Engineer: The target is an HTH luxR-type domain-containing protein from Actinomycetes.

Target sequence: MAAADTPRRDPQVSGLTQRERGVIRLVALGRSNAEIAGELLLGRATVKTHVSRVLTKLKLRDRTQLAAFAHRNGLV

Starting antibody heavy (HC) and light (LC) variable domains, each numbered sequentially: VH: QVQLVQSGAEVKKPGASVKVSCKASGYTRTALVIHWVRQAPGQGLEYMGWIIRLFGDTNYAQKFQGRVTMTRDTSISTVYMEVRRLRSDDTAVYYCATFGPRNFVWGQGTLVTVSS VL: DIVMTQSPSSLSASVGDRVTITCRASQNVSDNLHWYQHEPGKAPKLLIYATDNLNGGVTSRFSGSGSGTDFTLTISTLQPEDFATYYCLQSHSDPLTFGGGTKVDIK

In silico complex, binder last:
């Protein structure tokens, strides 16, 4: 049953840095920017910049789309 | 409140490997990223890398790439840090930690002594 | 890796002195620069995060400033409990890197 659920990886995922992947995973888990800043030891402005850059790279409008993207691509 | 409890001190010979565990307990929701830092006697703090506890993603400092492996067992909320091909200059106290404004928890440290 | 250079590597000071420690990054780290205090036998303690934010429970005698590549930790009025080693840590780029430390000794 589970074998049919292996998500396809969007080619854009291979272009993300490990830090960007970490940010995506934490966003998909519902973490706020403050919580992400704590986990990755970043300033909050830097987290906002990372989220914005990831949205731009993936051509996504908002965090809701980013969370959906992460689930489709097995990043959570 | 999260707590990080590390495995006990180890004495190893050069060429061996050591695997240090770090168990997260309590409110572990805030301890998703576990960092590893070491301090050799008389030296400063040295960053080794991180692991995302739930997913196993890792990042290693360049100095340790190829010799260090970090893994996890999510069923017991534990991460592991293994150093292979030990040398005498790997003698240090090894710490796991979660960093952040309200989540500054360090493990108690694990002394690894490498001597012939 | 981003190299963090702390100055001085050690200093001697008296209770009541103002102490200034600097940290220079080899690349721009924005505000992602943090200061830790480390006493022998204890785990490191976060003092300042993101350049100038005082961590909860830390005395206001500690302050941080700077941006980009040049950062400063200031202890306004040195107290006996402040004799320790201080480290900067950058988290802007992986891997995170510590400065070499500044040992503050009693004069």
């Amino acid at each position: 049953m589970a074998a049919a659920d292996t998500p396809r990886r969007d080619p854009q995922v291979s272009g993300l840095t490990q830090r960007e992947r970490g940010v995506i995973r934490l966003v998909a888990l519902g973490r706020s920017n403050a919580e992400i800043a704590g986990e990755l030891l970043l300033g909050r402005a830097t987290v906002k910049t990372h989220v914005s850059r990831v949205l731009t790279k993936l051509k996504l409008r908002d965090r809701t789309q980013l969370a959906a993207f992460a689930h489709r691509n097995g990043l959570v | 409140q999260v707590q990080l409890v590390q495995s006990g001190a180890e004495v190893k010979k050069p060429g061996a490997s050591v695997k240090v565990s770090c168990k997260a307990s309590g409110y572990t929701r805030t301890a998703l990223v576990i960092h590893w830092v070491r301090q050799a006697p008389g030296q400063g703090l040295e960053y080794m890398g991180w692991i995302i506890r739930l997913f196993g993603d890792t990042n290693y400092a360049q100095k340790f790439q190829g010799r260090v492996t970090m893994t996890r067992d999510t069923s017991i909320s534990t991460v592991y840090m293994e150093v292979r091909r030990l040398r005498s200059d790997d003698t240090a106290v090894y710490y796991c930690a979660t960093f952040g404004p309200r989540n500054f928890v360090w493990g108690q440290g694990t002394l690894v002594t490498v001597s012939s | 890796d981003i190299v963090m250079t702390q100055s001085p590597s050690s200093l001697s000071a008296s209770v009541g002195d103002r102490v200034t420690i600097t940290c220079r990054a080899s690349q721009n780290v924005s505000d992602n620069l943090h200061w830790y205090q480390h006493e022998p036998g204890k785990a490191p303690k976060l003092l300042i995060y993101a350049t100038d934010n005082l961590n909860g429970g830390v005395t206001s005698r500690f302050s941080g400033s700077g941006s980009g590549t040049d950062f400063t930790l200031t202890i306004s009025t040195l107290q006996p409990e402040d004799f320790a080693t201080y480290y900067c840590l950058q988290s802007h780029s992986d891997p995170l890197t510590f400065g070499g430390g500044t040992k503050v000794d009693i004069k």

Analyst: All structures and effects here come from comparing computed models, not from measurements.

Engineer: What happens with HC T30K and F55E plus LC S91V and S93E?

Analyst: They are predicted to weaken binding. HC Phe55 normally rests against target Arg25, Leu29 and Val76, a largely greasy surface that probably suits glutamate poorly. The variant has no reliable pose, so the cause is uncertain.

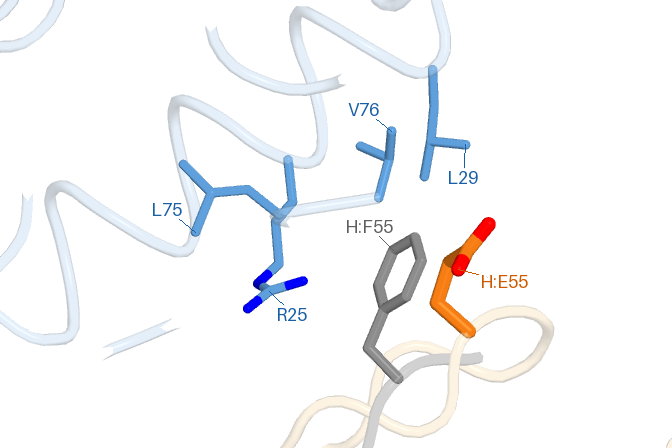
HC F55E near Arg25, Leu29 and Val76, with the old side chain gray, the new orange and the target blue. Here and below, any dashes link polar atoms that lie close in one sampled model; the discussion ignores those that don't recur across predictions.

Engineer: And HC F55Y, D57L and N59D with LC D94E?

Analyst: Binding is predicted to weaken, and the model cannot place the antibody confidently. Leucine cannot keep HC Asp57's salt bridge to target Arg25, which may contribute.

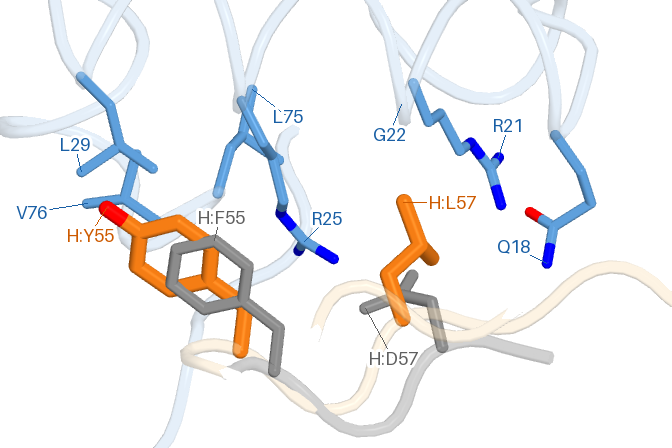
HC F55Y and D57L near target Arg25, Leu29 and Val76.

Engineer: What about HC R29H, F55Y and F99I?

Analyst: Predicted binding is essentially unchanged. HC His29 keeps the backbone hydrogen bond to target Arg31 without the like-charge clash, while HC Tyr55 and Ile99 preserve the old packing. The starting design stays.

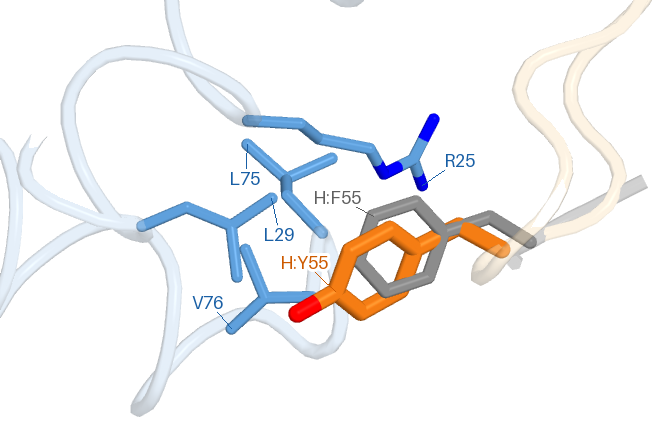
HC F55Y beside target Arg25, Leu29 and Val76.

Engineer: How do LC H92T, S93D and D94V fare?

Analyst: They are predicted to impair binding. The pose is uncertain, but valine cannot replace LC Asp94's salt bridge to target Arg19, and the neighboring new aspartate may be poorly placed to compensate.

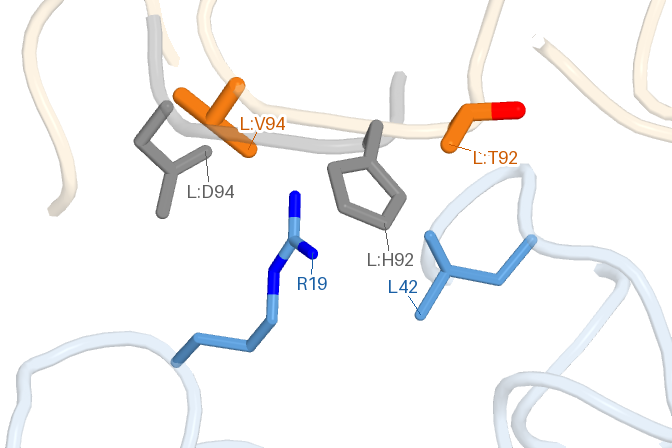
LC H92T and D94V near target Arg19 and Leu42.

Engineer: Next, HC A31G and I52M with LC N32S and S91G?

Analyst: This step is predicted to strengthen binding greatly and becomes the best design so far. HC Gly31 gains a backbone hydrogen bond to target Glu39. Flexible HC Met52 nestles against target Gly22, Arg25 and Leu26, where isoleucine made little contact, and HC Arg29 now pairs with target Glu35.

LC Ser32 retains the hydrogen bonds to target Gly43 and Thr46, while LC Gly91 gives up serine's bonds to target Arg19 and Leu41. Smaller residues may let the loops settle closer, though no substitution can be credited alone.

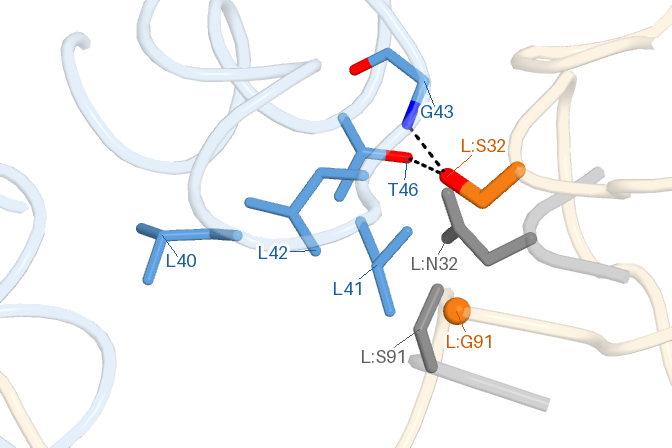
LC N32S and S91G near target Leu41, Gly43 and Thr46.

Engineer: On that background, HC L32K with LC D31L and L96I?

Analyst: They are predicted to impair binding severely, leaving no dependable pose. Lysine would put charge where HC Leu32 meets target Leu26, and leucine lacks the polar group with which LC Asp31 bonds to the backbone of target Arg44 and Ala45.

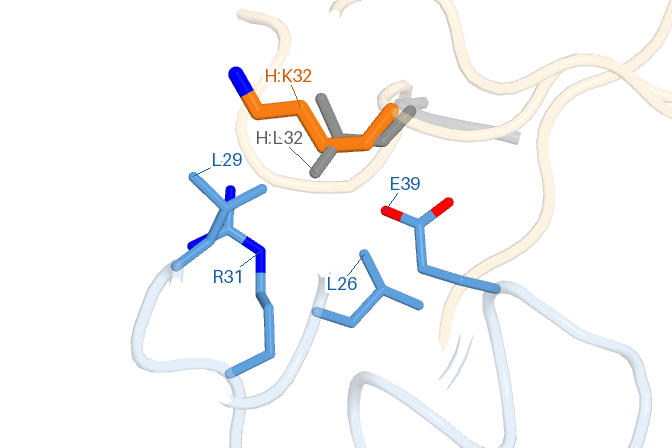
HC L32K near target Leu26 and Glu39.

Engineer: What of HC T30Y, H35Y and F55V with LC G91Y?

Analyst: Much weaker binding is predicted, with the geometry unresolved. HC His35 hydrogen-bonds to target Glu39's backbone and lies against Leu40 and Leu41. Tyrosines there and at LC 91 might crowd this stretch.

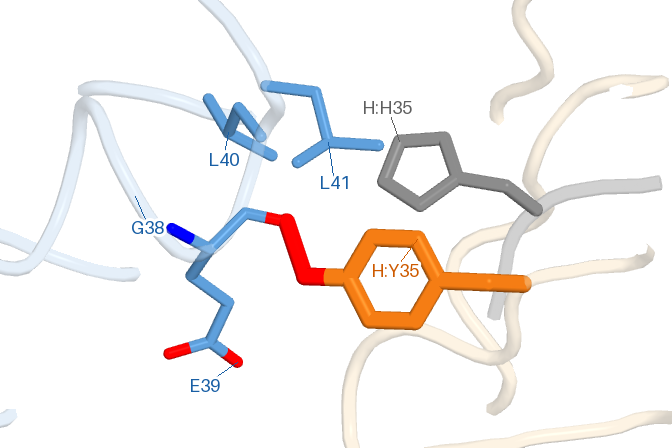
HC H35Y beside target Glu39, Leu40 and Leu41.

Engineer: And HC R29L, G31N, F55T and F99G?

Analyst: These are predicted to weaken binding sharply. No trustworthy complex emerges, but removing HC Arg29's salt bridge to target Glu35 along with two aromatic packing surfaces is plausibly costly.

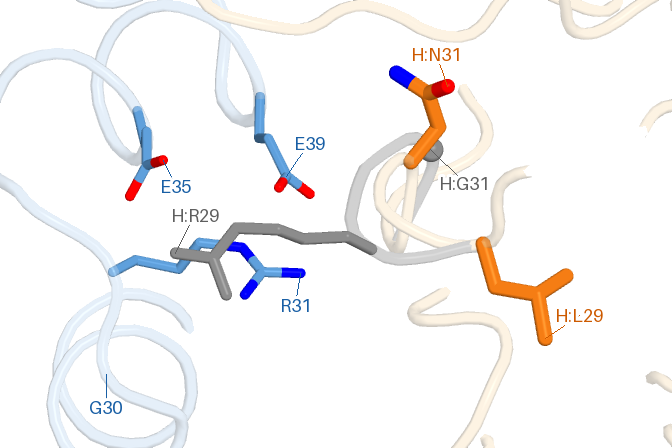
HC R29L and G31N near target Arg31, Glu35 and Glu39.

Engineer: How about HC F104M with LC D31Q and H34I?

Analyst: The set is predicted to impair binding. HC Met104 and LC Ile34 still touch target Leu41, but isoleucine loses histidine's hydrogen bond to its backbone. LC Gln31 drops aspartate's contacts with target Gly43 through Ala45. Packing alone apparently cannot replace those polar links.

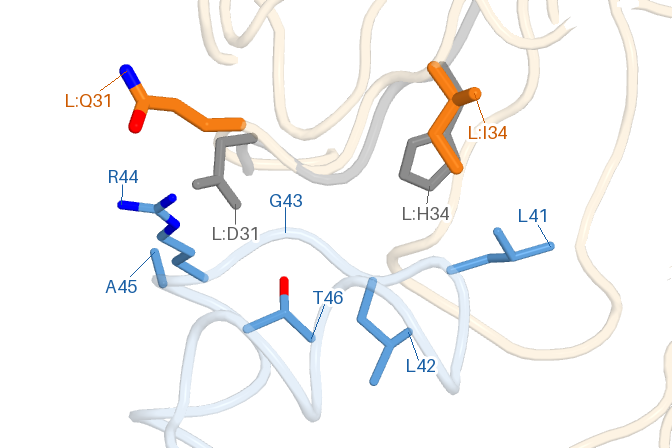
LC D31Q and H34I along target Leu41 through Thr46.

Engineer: What comes of HC V33I with LC S93T and L96Y?

Analyst: They are predicted to improve binding, giving a new best design so far. LC Leu96 touched only target Leu41; tyrosine also reaches Arg19 and Leu40 and hydrogen-bonds to Leu40's backbone. That pairing of ring and hydroxyl is the likeliest explanation, since HC Ile33 keeps valine's contacts and LC Thr93 only grazes target Arg19.

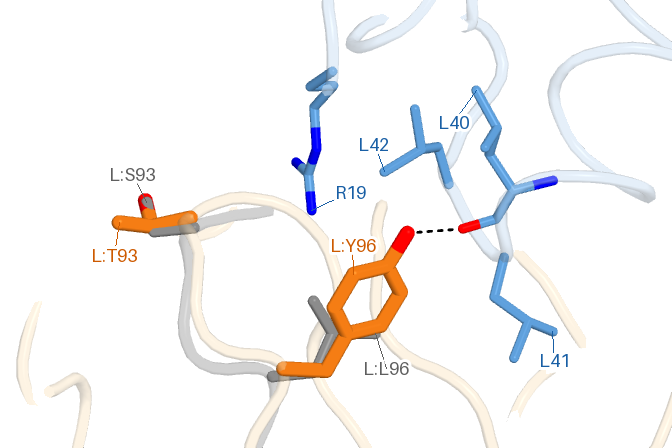
LC L96Y and S93T near target Arg19, Leu40 and Leu41.

Engineer: Then HC D57Q and N59R with LC G91V and Y96L?

Analyst: Binding is predicted to weaken greatly, with no credible placement. The substitutions remove LC Tyr96's hydroxyl and HC Asp57's charge pairing with target Arg25. Valine at LC 91 may also be too bulky.

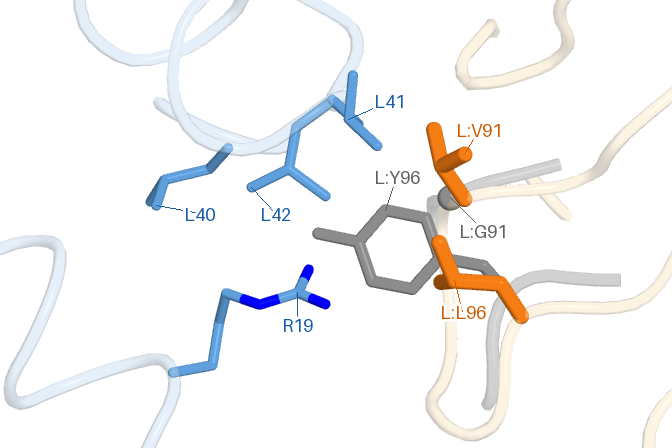
LC Y96L and G91V near target Arg19, Leu40 and Leu41.

Engineer: What about HC T30R and F55Y with LC N53L?

Analyst: This combination is predicted to impair binding. HC Arg30 gains contacts with target Leu29 and Arg31, and LC Leu53 reaches target Arg44. However, HC Tyr55 loses target Leu29, and HC Arg29 and Gly31 lose their backbone bonds to target Arg31 and Glu39. The new arginine may unsettle its loop.

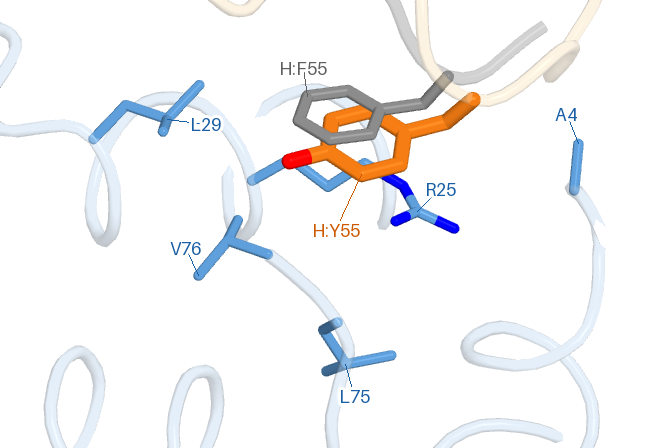
HC F55Y near target Arg25, Leu29 and Val76.

Engineer: And HC F55Y and F104Q with LC H92F?

Analyst: Predicted binding stays about level, so these are not kept. HC Gln104 lets go of target Leu41 while HC Phe99 picks it up. LC Phe92 still touches target Thr46 but cannot hydrogen-bond to it as histidine did. Gains and losses seem to cancel.

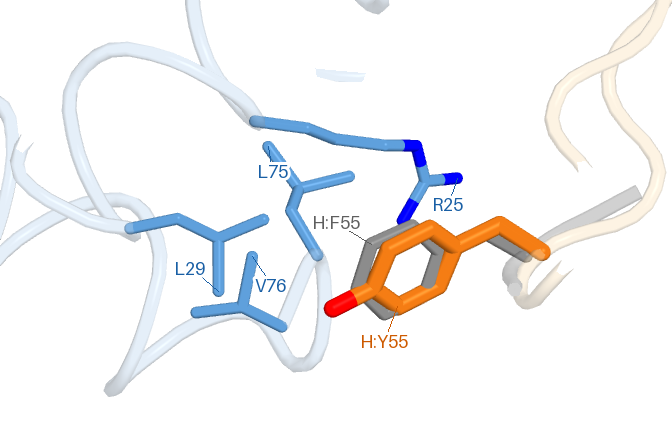
HC F55Y with target Arg25, Leu29 and Val76.

Engineer: How do HC M52L with LC V29I and H92Y compare?

Analyst: They are predicted to weaken binding. HC Leu52 keeps target Arg25 but loses Leu26, perhaps lacking methionine's reach. LC Tyr92 forfeits the hydrogen bond to target Thr46, although LC Asp31 gains one. LC 29 makes no lasting contact either way.

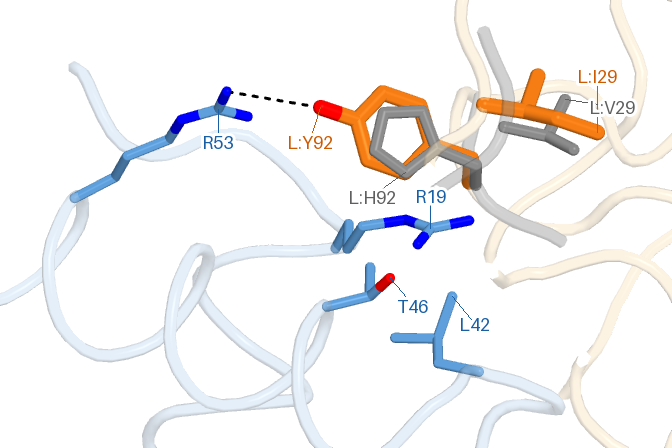
LC H92Y and V29I near target Arg19, Leu42 and Thr46.

Engineer: What happens with LC S30T, D31G, S32V and H34Y?

Analyst: Binding is predicted to be heavily impaired, and the pose is undetermined. LC Ser32 and His34 had hydrogen-bonded to target Leu41, Gly43 and Thr46. Valine has no hydroxyl, and tyrosine may not fit in histidine's place.

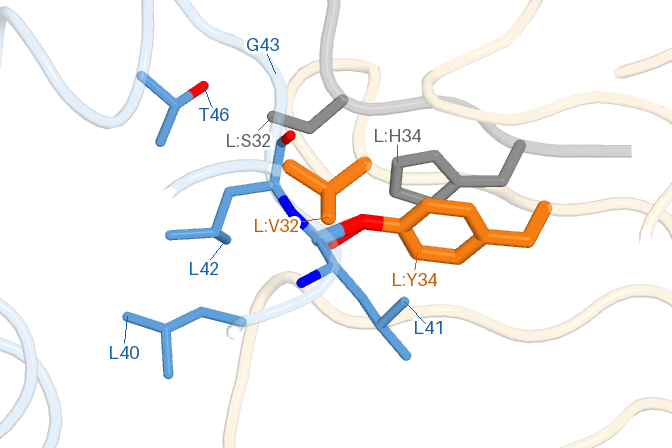
LC H34Y and S32V near target Leu41, Gly43 and Thr46.

Engineer: And HC F55Y and F104Q with LC N53L?

Analyst: Together they are predicted to strengthen binding, and they are kept. LC Leu53 lies against target Arg44, probably along its hydrocarbon stem, where asparagine had no steady contact. HC Tyr55 holds target Arg25 and Val76, and HC Phe99 again replaces HC 104 on target Leu41, though HC Gly31 and Leu32 lose their bonds to target Glu39. Each substitution also appeared in a step that brought no gain, so the benefit seems to depend on the combination.

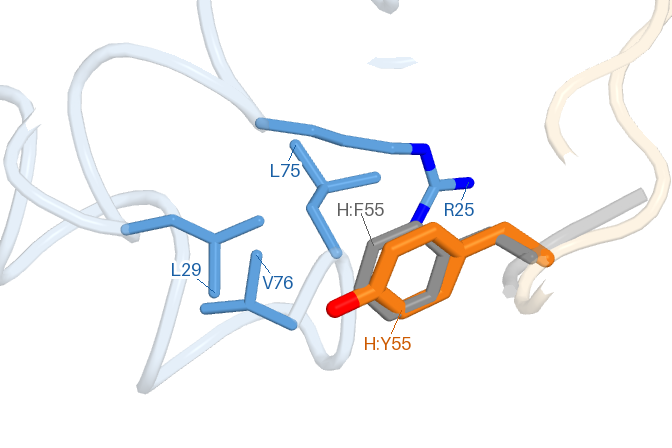
HC F55Y next to target Arg25, Leu29 and Val76.

Engineer: Which design is best overall?

Analyst: This last one, predicted to bind far more strongly than the start. It carries HC A31G, V33I, I52M, F55Y and F104Q, with LC N32S, N53L, S91G, S93T and L96Y.

Final sequences: VH: QVQLVQSGAEVKKPGASVKVSCKASGYTRTGLIIHWVRQAPGQGLEYMGWIMRLYGDTNYAQKFQGRVTMTRDTSISTVYMEVRRLRSDDTAVYYCATFGPRNQVWGQGTLVTVSS VL: DIVMTQSPSSLSASVGDRVTITCRASQNVSDSLHWYQHEPGKAPKLLIYATDLLNGGVTSRFSGSGSGTDFTLTISTLQPEDFATYYCLQGHTDPYTFGGGTKVDIK

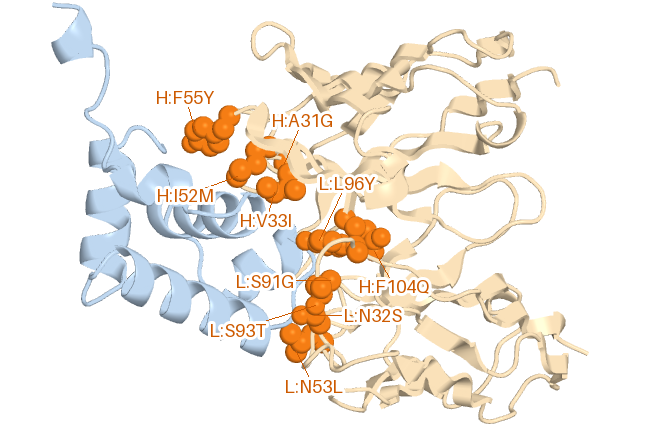
The final complex, with the target pale blue, the antibody pale orange and changed side chains as orange spheres.

Engineer: So what does this target want?

Analyst: The predictions favor combining packing with hydrogen bonds along target Glu39 through Thr46, using HC His35 and LC Asp31, Ser32, His34, His92 and Tyr96. They favor opposite charges nearby: HC Asp57 for target Arg25, LC Asp94 for target Arg19, and HC Arg29 for target Glu35.

Around target Arg25 they prefer methionine at HC 52 and an aromatic ring at HC 55, with leucine at LC 53 against target Arg44. They disfavor combinations that enlarge LC 91, put tyrosine in place of HC His35 or LC His34, charge hydrophobic contacts, or strip away polar partners. Because substitutions always came in groups, these single-position preferences remain inferences.